Interviewer: The target is PurS, a subunit of phosphoribosylformylglycinamidine synthase from Synechococcus: MPRFKARVLVHLRPSVLDPAGEATRSAAARLGIEGLQRLRIGKAVEMELEAPDEQEARRRLELLSDRLLANPVIEDWSLELDKP

The starting design is an antibody Fv: VH: QVQLTESGPGLVAPSQSLSITCTVSGFPLARFDIHWVRQPPGKGLEWLVVIWQNDDTDYNSALKSRLSISKDNSKSQVFLKMNSLQTDDTAMYYCARKGTLAYWGQGTTLTVSS VL: DIELTQSPATLSVTPGDSVSLSCRASQSIDVFLHWYQQKSHESPRLLIKYADALHSGIPSRFSGSGSGTDFTLSINSVETEDFGMYFCQQSYSSPYTFGGGTKLEIK

Here is the predicted structure of the unmutated complex.
Amino acid sequence: MPRFKARVLVHLRPSVLDPAGEATRSAAARLGIEGLQRLRIGKAVEMELEAPDEQEARRRLELLSDRLLANPVIEDWSLELDKP
Amino acid sequence: QVQLTESGPGLVAPSQSLSITCTVSGFPLARFDIHWVRQPPGKGLEWLVVIWQNDDTDYNSALKSRLSISKDNSKSQVFLKMNSLQTDDTAMYYCARKGTLAYWGQGTTLTVSS
Amino acid sequence: DIELTQSPATLSVTPGDSVSLSCRASQSIDVFLHWYQQKSHESPRLLIKYADALHSGIPSRFSGSGSGTDFTLSINSVETEDFGMYFCQQSYSSPYTFGGGTKLEIK
């Protein structure tokens, strides 16, 4: 079976407040880092998946992301699937 | 805010070609798939094509010979081109983000008429 | 191509009634079935994803069930804002086809 490398980025939706991101932006300003207009924190989930083809890999990874990796109430996710 | 906006010529004569643009904002186009869906007046929805985040494409097989899709990630734009237009291509054309189509544009009407 | 057959074509109800809409696939699509609502002159709105998962912001009176070939969208106590068209779509295999729709209208 082909082995696919994938990364799922999970992040808060734009309308959801990110207190950790704002706290990090404030701390960066105290360190002298200028110009940060916006800072949002998310997570990256790196995976390897064996599947018969790219279509099946996408189906499994999208379902996994939607049901398990992201909280559907406040988070969104994006899938980066490498060509084999 | 996640937004998608379609723009196109509105009225086109039969046998000509069409280009419709989907302009997106609030997310990086390079990370998401974009789908095109059309709806003839008073009729159902017809899926047309997807461009995946890795630039792979899948087309509705019935229309594949007349359709092409491309994108410019730096301009946040996806382009749908359709050749050999006929009157039954008259429809509302939508772009939408992700396979579960959670975000839709408002649509742009194409009328194919002499 | 995977064909989705929606029934009934039209469903006339009084607000407060509970209803079920059917979507049947020509072959197994596992749970890769999604439901949309479309009101006059509006874009489709995602209601249910992956057969039974309620999309964020959708009222809890909507629910979905099924797997394989037979799927149901249920609306518990229909409200006046729920009248319109309902479409199912499969994302199992390209082309990602839609059903023909069910019209929910006031009796």

How does it sit?

Designer: The light chain lies mainly along a target helix carrying R59, L63, D66 and R67. The heavy chain reaches R58 on that helix and the neighbouring strand around W77, S78 and E80. Numbering runs sequentially along each chain. All structures and binding changes here are computed predictions, not observations.

Interviewer: With that design as the reference, what does light-chain F32Y do?

Designer: Predicted affinity is about unchanged. In CDR-L1, either ring rests against target R59 and L63. Tyrosine adds a hydrogen bond to the R59 backbone, with no evident benefit.

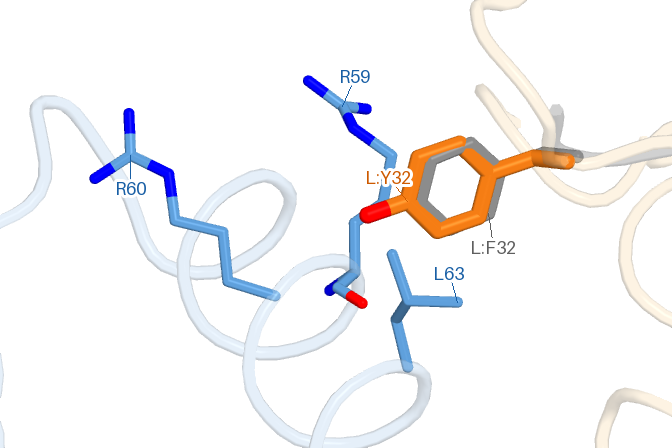
Light-chain F32Y beside target R59 and L63, with the old side chain gray, the new one orange and target residues blue. Only one of the repeated predictions is pictured each time, with dashes for its possible hydrogen bonds; only those that persist from model to model count as bonds in the text.

Interviewer: And heavy-chain Q53M, in CDR-H2?

Designer: The mutant is expected to bind about as well as the reference. Glutamine hydrogen-bonds to target R58 and touches E80, whereas methionine lies along S78, L79 and E80. Heavy-chain N54 also loses its bond to target E54, so extra packing may just offset lost polar contacts.

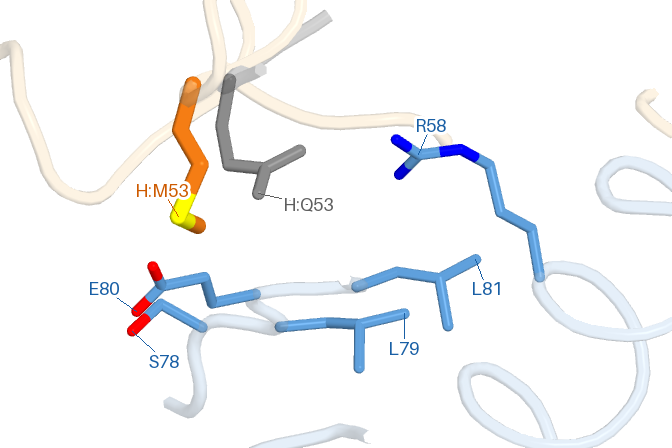
Heavy-chain Q53M with target R58, S78, L79 and E80.

Interviewer: What about light-chain Y92W?

Designer: There is no clear predicted gain or loss. Like tyrosine, tryptophan at this CDR-L3 position packs against target R59 and hydrogen-bonds to it through the binder's backbone.

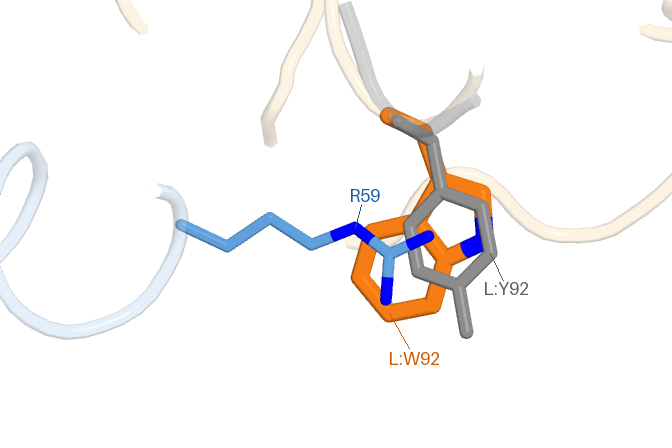
Light-chain Y92W with target R59.

Interviewer: How does light-chain D52W fare?

Designer: Predicted affinity holds steady. This CDR-L2 residue trades a salt bridge with target R67 for ring packing against it, while heavy-chain Q53 loses its bond to target R58. The salt bridge appears replaceable.

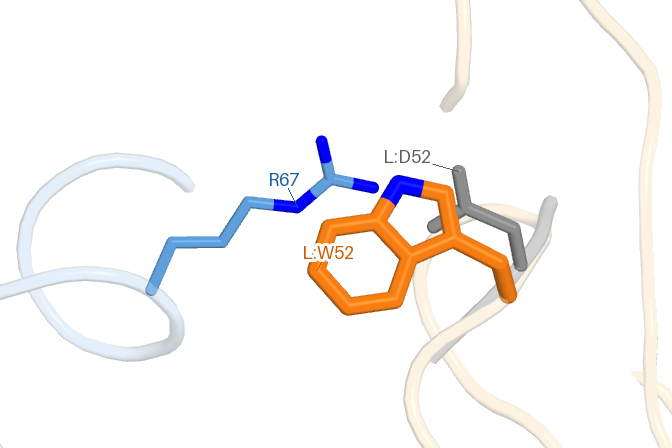
Light-chain D52W with target R67.

Interviewer: And light-chain Y92Q?

Designer: It is expected to be a weaker binder. The backbone hydrogen bond to target R59 survives, but the packing goes, as does the contact between light-chain V31 and target L63. Since tryptophan is tolerated, a flat ring against the arginine probably matters.

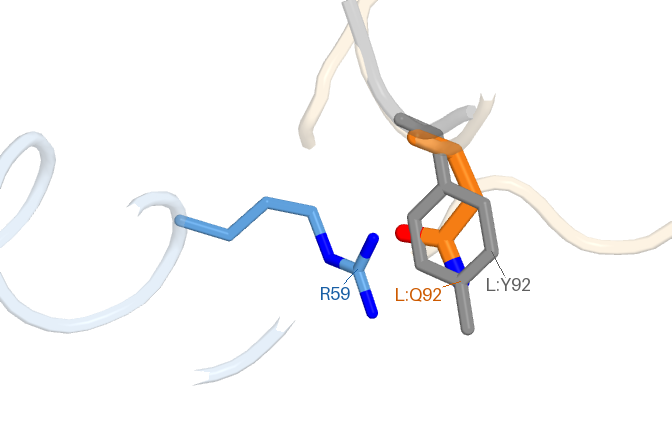
Light-chain Y92Q with target R59.

Interviewer: What happens with light-chain F32P?

Designer: Predicted affinity decreases. Phenylalanine covers target R59 and L63, but the mutant cannot be placed reliably, so its contacts are unknown. Proline removes the aromatic ring and restricts the backbone, and either could be responsible.

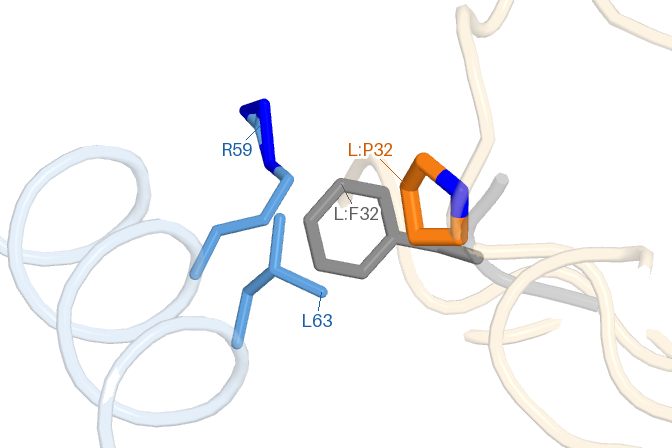
Light-chain F32P with target R59 and L63.

Interviewer: What about light-chain Y50P, in CDR-L2?

Designer: That gives a predicted loss. Tyrosine lies against target L63 and D66, and its backbone hydrogen-bonds to R67. Proline hardly reaches any of them. Light-chain V31 also leaves target L63, and heavy-chain Q53 loses its bond to target R58. Heavy-chain D33, T100 and L101 pick up target R58, W77 and R13 respectively, apparently without making up for the lost hold on the helix.

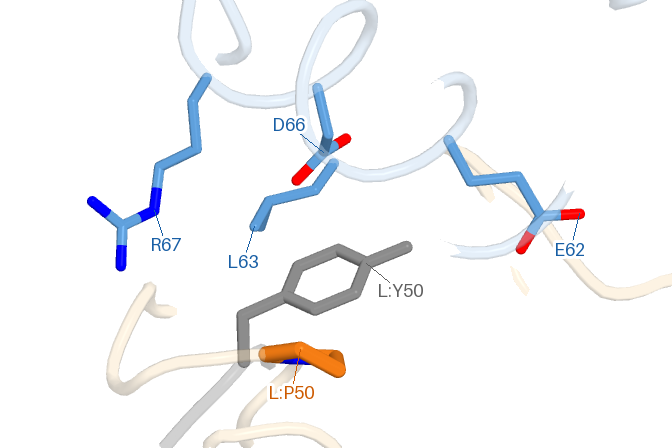
Light-chain Y50P with target L63, D66 and R67.

Interviewer: And light-chain S56T?

Designer: Predicted binding stays much the same. The CDR-L2 hydroxyl switches partners, from target R13 to the backbone of P72, in what looks like an even exchange.

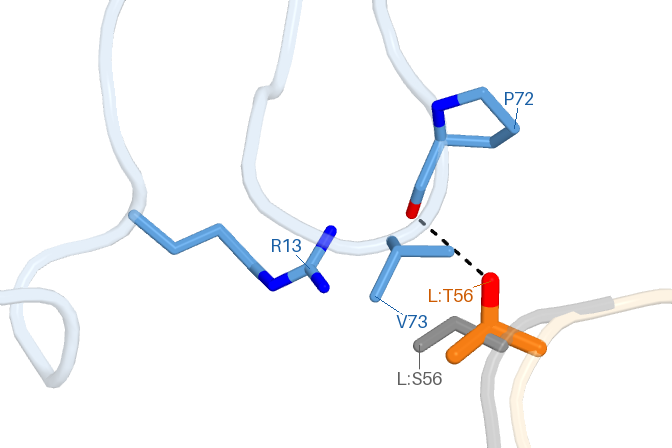
Light-chain S56T with target R13 and P72.

Interviewer: What does heavy-chain Q53E do?

Designer: Predicted affinity increases. The hydrogen bond to target R58 becomes a salt bridge. Glutamate keeps the contact with target E80, adds one with L79 and hydrogen-bonds to the L81 backbone. Heavy-chain R31 gains a bond to target S78, and heavy-chain D33 no longer sits near the like-charged target E62. Since methionine makes no difference, the charge and polar bonding are likelier causes than packing alone. This mutant becomes the reference.

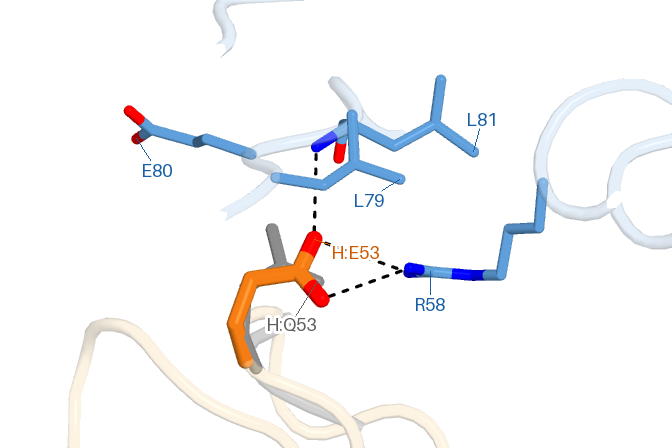
Heavy-chain Q53E with target R58, L79, E80 and L81.

Interviewer: On that background, what about heavy-chain G99T?

Designer: It is expected to be a stronger binder. Glycine in CDR-H3 makes no lasting contact, whereas threonine hydrogen-bonds to target E62, plausibly giving that carboxylate a useful partner. The backbone of light-chain S94 also bonds to target Q55, although heavy-chain D33 is again close to target E62. The reference now carries both Q53E and G99T.

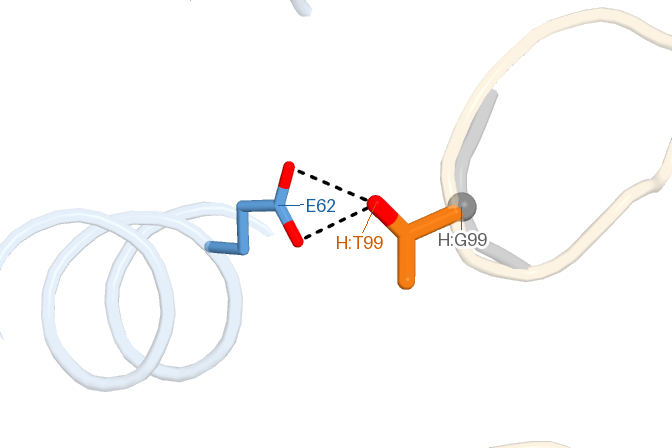
Heavy-chain G99T with target E62.

Interviewer: How does light-chain F32Y behave in this reference?

Designer: Again, predicted affinity is essentially level. The ring stays against target R59 and L63, and the hydrogen bond to the R59 backbone reappears, while heavy-chain R31 stops packing against target S78. Phenylalanine is retained.

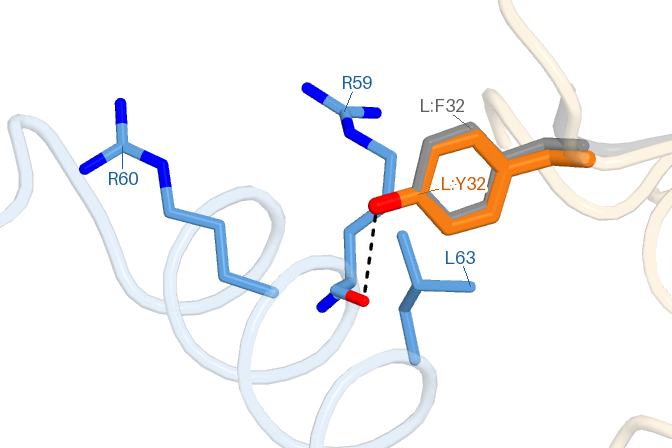
Light-chain F32Y in the updated reference, with target R59 and L63.

Interviewer: And heavy-chain W52S?

Designer: The result is a predicted loss. The CDR-H2 tryptophan lies against target R58, which serine scarcely reaches, and light-chain S94 loses its bond to target Q55. The arginine seems to benefit from a broad ring alongside it even with an acidic partner available.

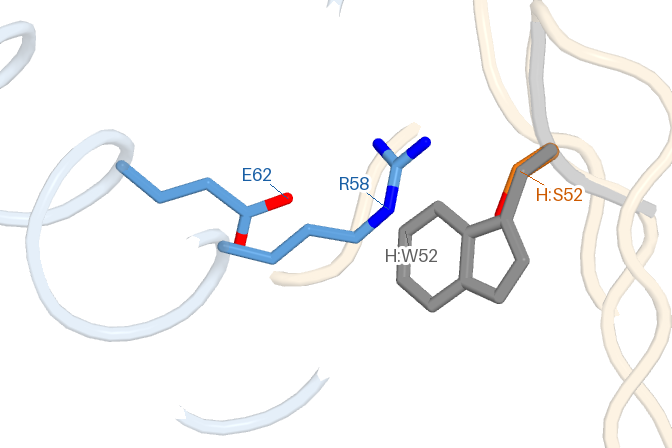
Heavy-chain W52S with target R58 and E62.

Interviewer: What about heavy-chain R31Y, in CDR-H1?

Designer: Predicted affinity falls. In the reference, arginine packs against target L9 and S78, hydrogen-bonds to S78 and forms a salt bridge with E80. Tyrosine touches L9 and E80 but makes neither polar link. That probably outweighs a new bond from light-chain S93 to target Q55.

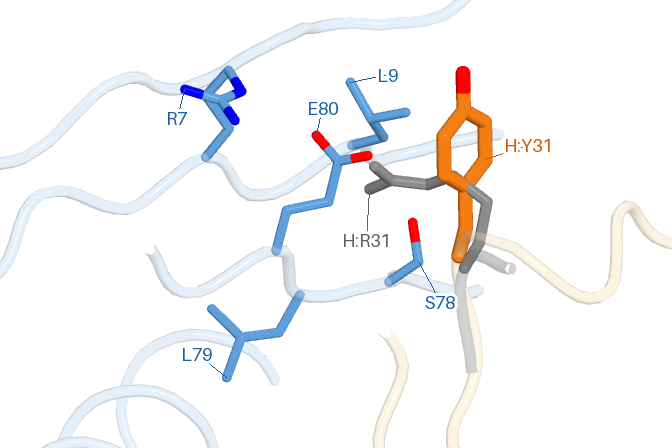
Heavy-chain R31Y with target L9, S78 and E80.

Interviewer: And light-chain V31L?

Designer: It is expected to bind comparably. Both aliphatic side chains meet target L63 from CDR-L1. Light-chain Y92 gains a hydrogen bond to target R59, but neither that nor the added bulk brings a clear advantage.

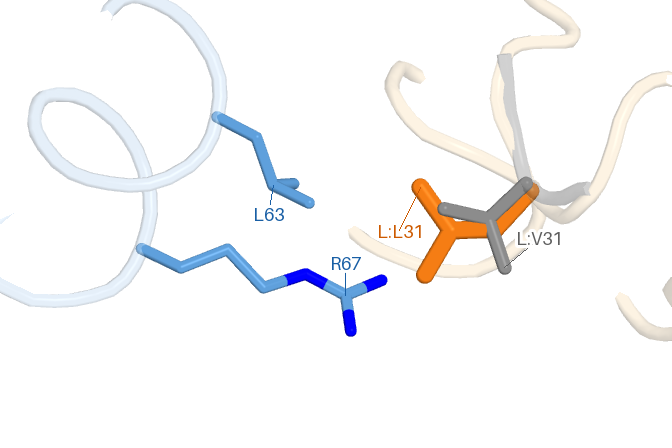
Light-chain V31L with target L63 and R67.

Interviewer: What does light-chain D52S do?

Designer: Predicted affinity hardly moves. Serine gives up the salt bridge and only grazes target R67, and heavy-chain R31 loses its packing against target S78. Together with the tryptophan result, this suggests that the aspartate contributes little overall.

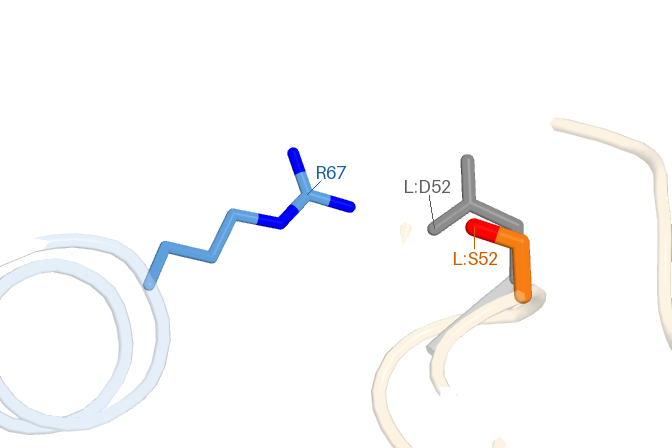
Light-chain D52S with target R67.

Interviewer: Which design comes out best overall?

Designer: The one with heavy-chain Q53E and G99T and the original light chain. It is expected to be a far stronger binder than the start, though confidence in the modelled interface is only moderate. Its sequence is: VH: QVQLTESGPGLVAPSQSLSITCTVSGFPLARFDIHWVRQPPGKGLEWLVVIWENDDTDYNSALKSRLSISKDNSKSQVFLKMNSLQTDDTAMYYCARKTTLAYWGQGTTLTVSS VL: DIELTQSPATLSVTPGDSVSLSCRASQSIDVFLHWYQQKSHESPRLLIKYADALHSGIPSRFSGSGSGTDFTLSINSVETEDFGMYFCQQSYSSPYTFGGGTKLEIK

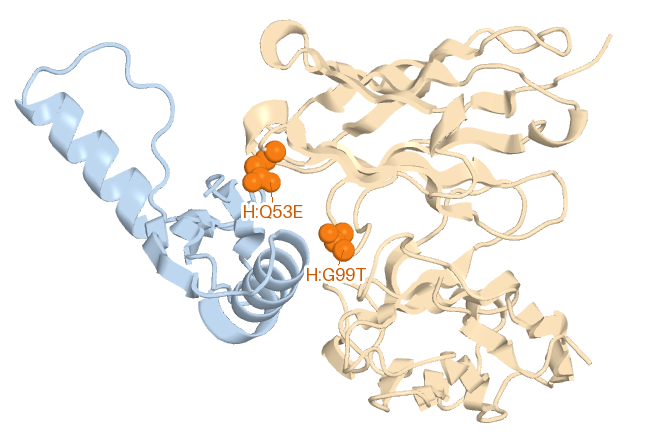
The whole final complex, with the target pale blue, the binder pale orange and the side chains of heavy-chain Q53E and G99T as orange spheres.

Interviewer: So what does this target want from a binder?

Designer: The predictions favor rings against its helix, supported by well-placed polar partners. Target R58 suits tryptophan at heavy-chain 52 and glutamate at heavy-chain 53. Target E62 suits a hydrogen-bond donor, threonine, at heavy-chain 99. On the strands, arginine at heavy-chain 31 serves L9, S78 and E80 together. Along target R59, L63 and D66, the preference is for aromatics at light-chain 32, 50 and 92.

Light-chain 31, 52 and 56 tolerate the substitutions tried, and an extra hydrogen bond does not guarantee a predicted gain. The changes to avoid are proline at light-chain 32 or 50, trading the rings at heavy-chain 52 or light-chain 92 for smaller polar residues, and giving up the heavy-chain 31 arginine's polar links for packing alone.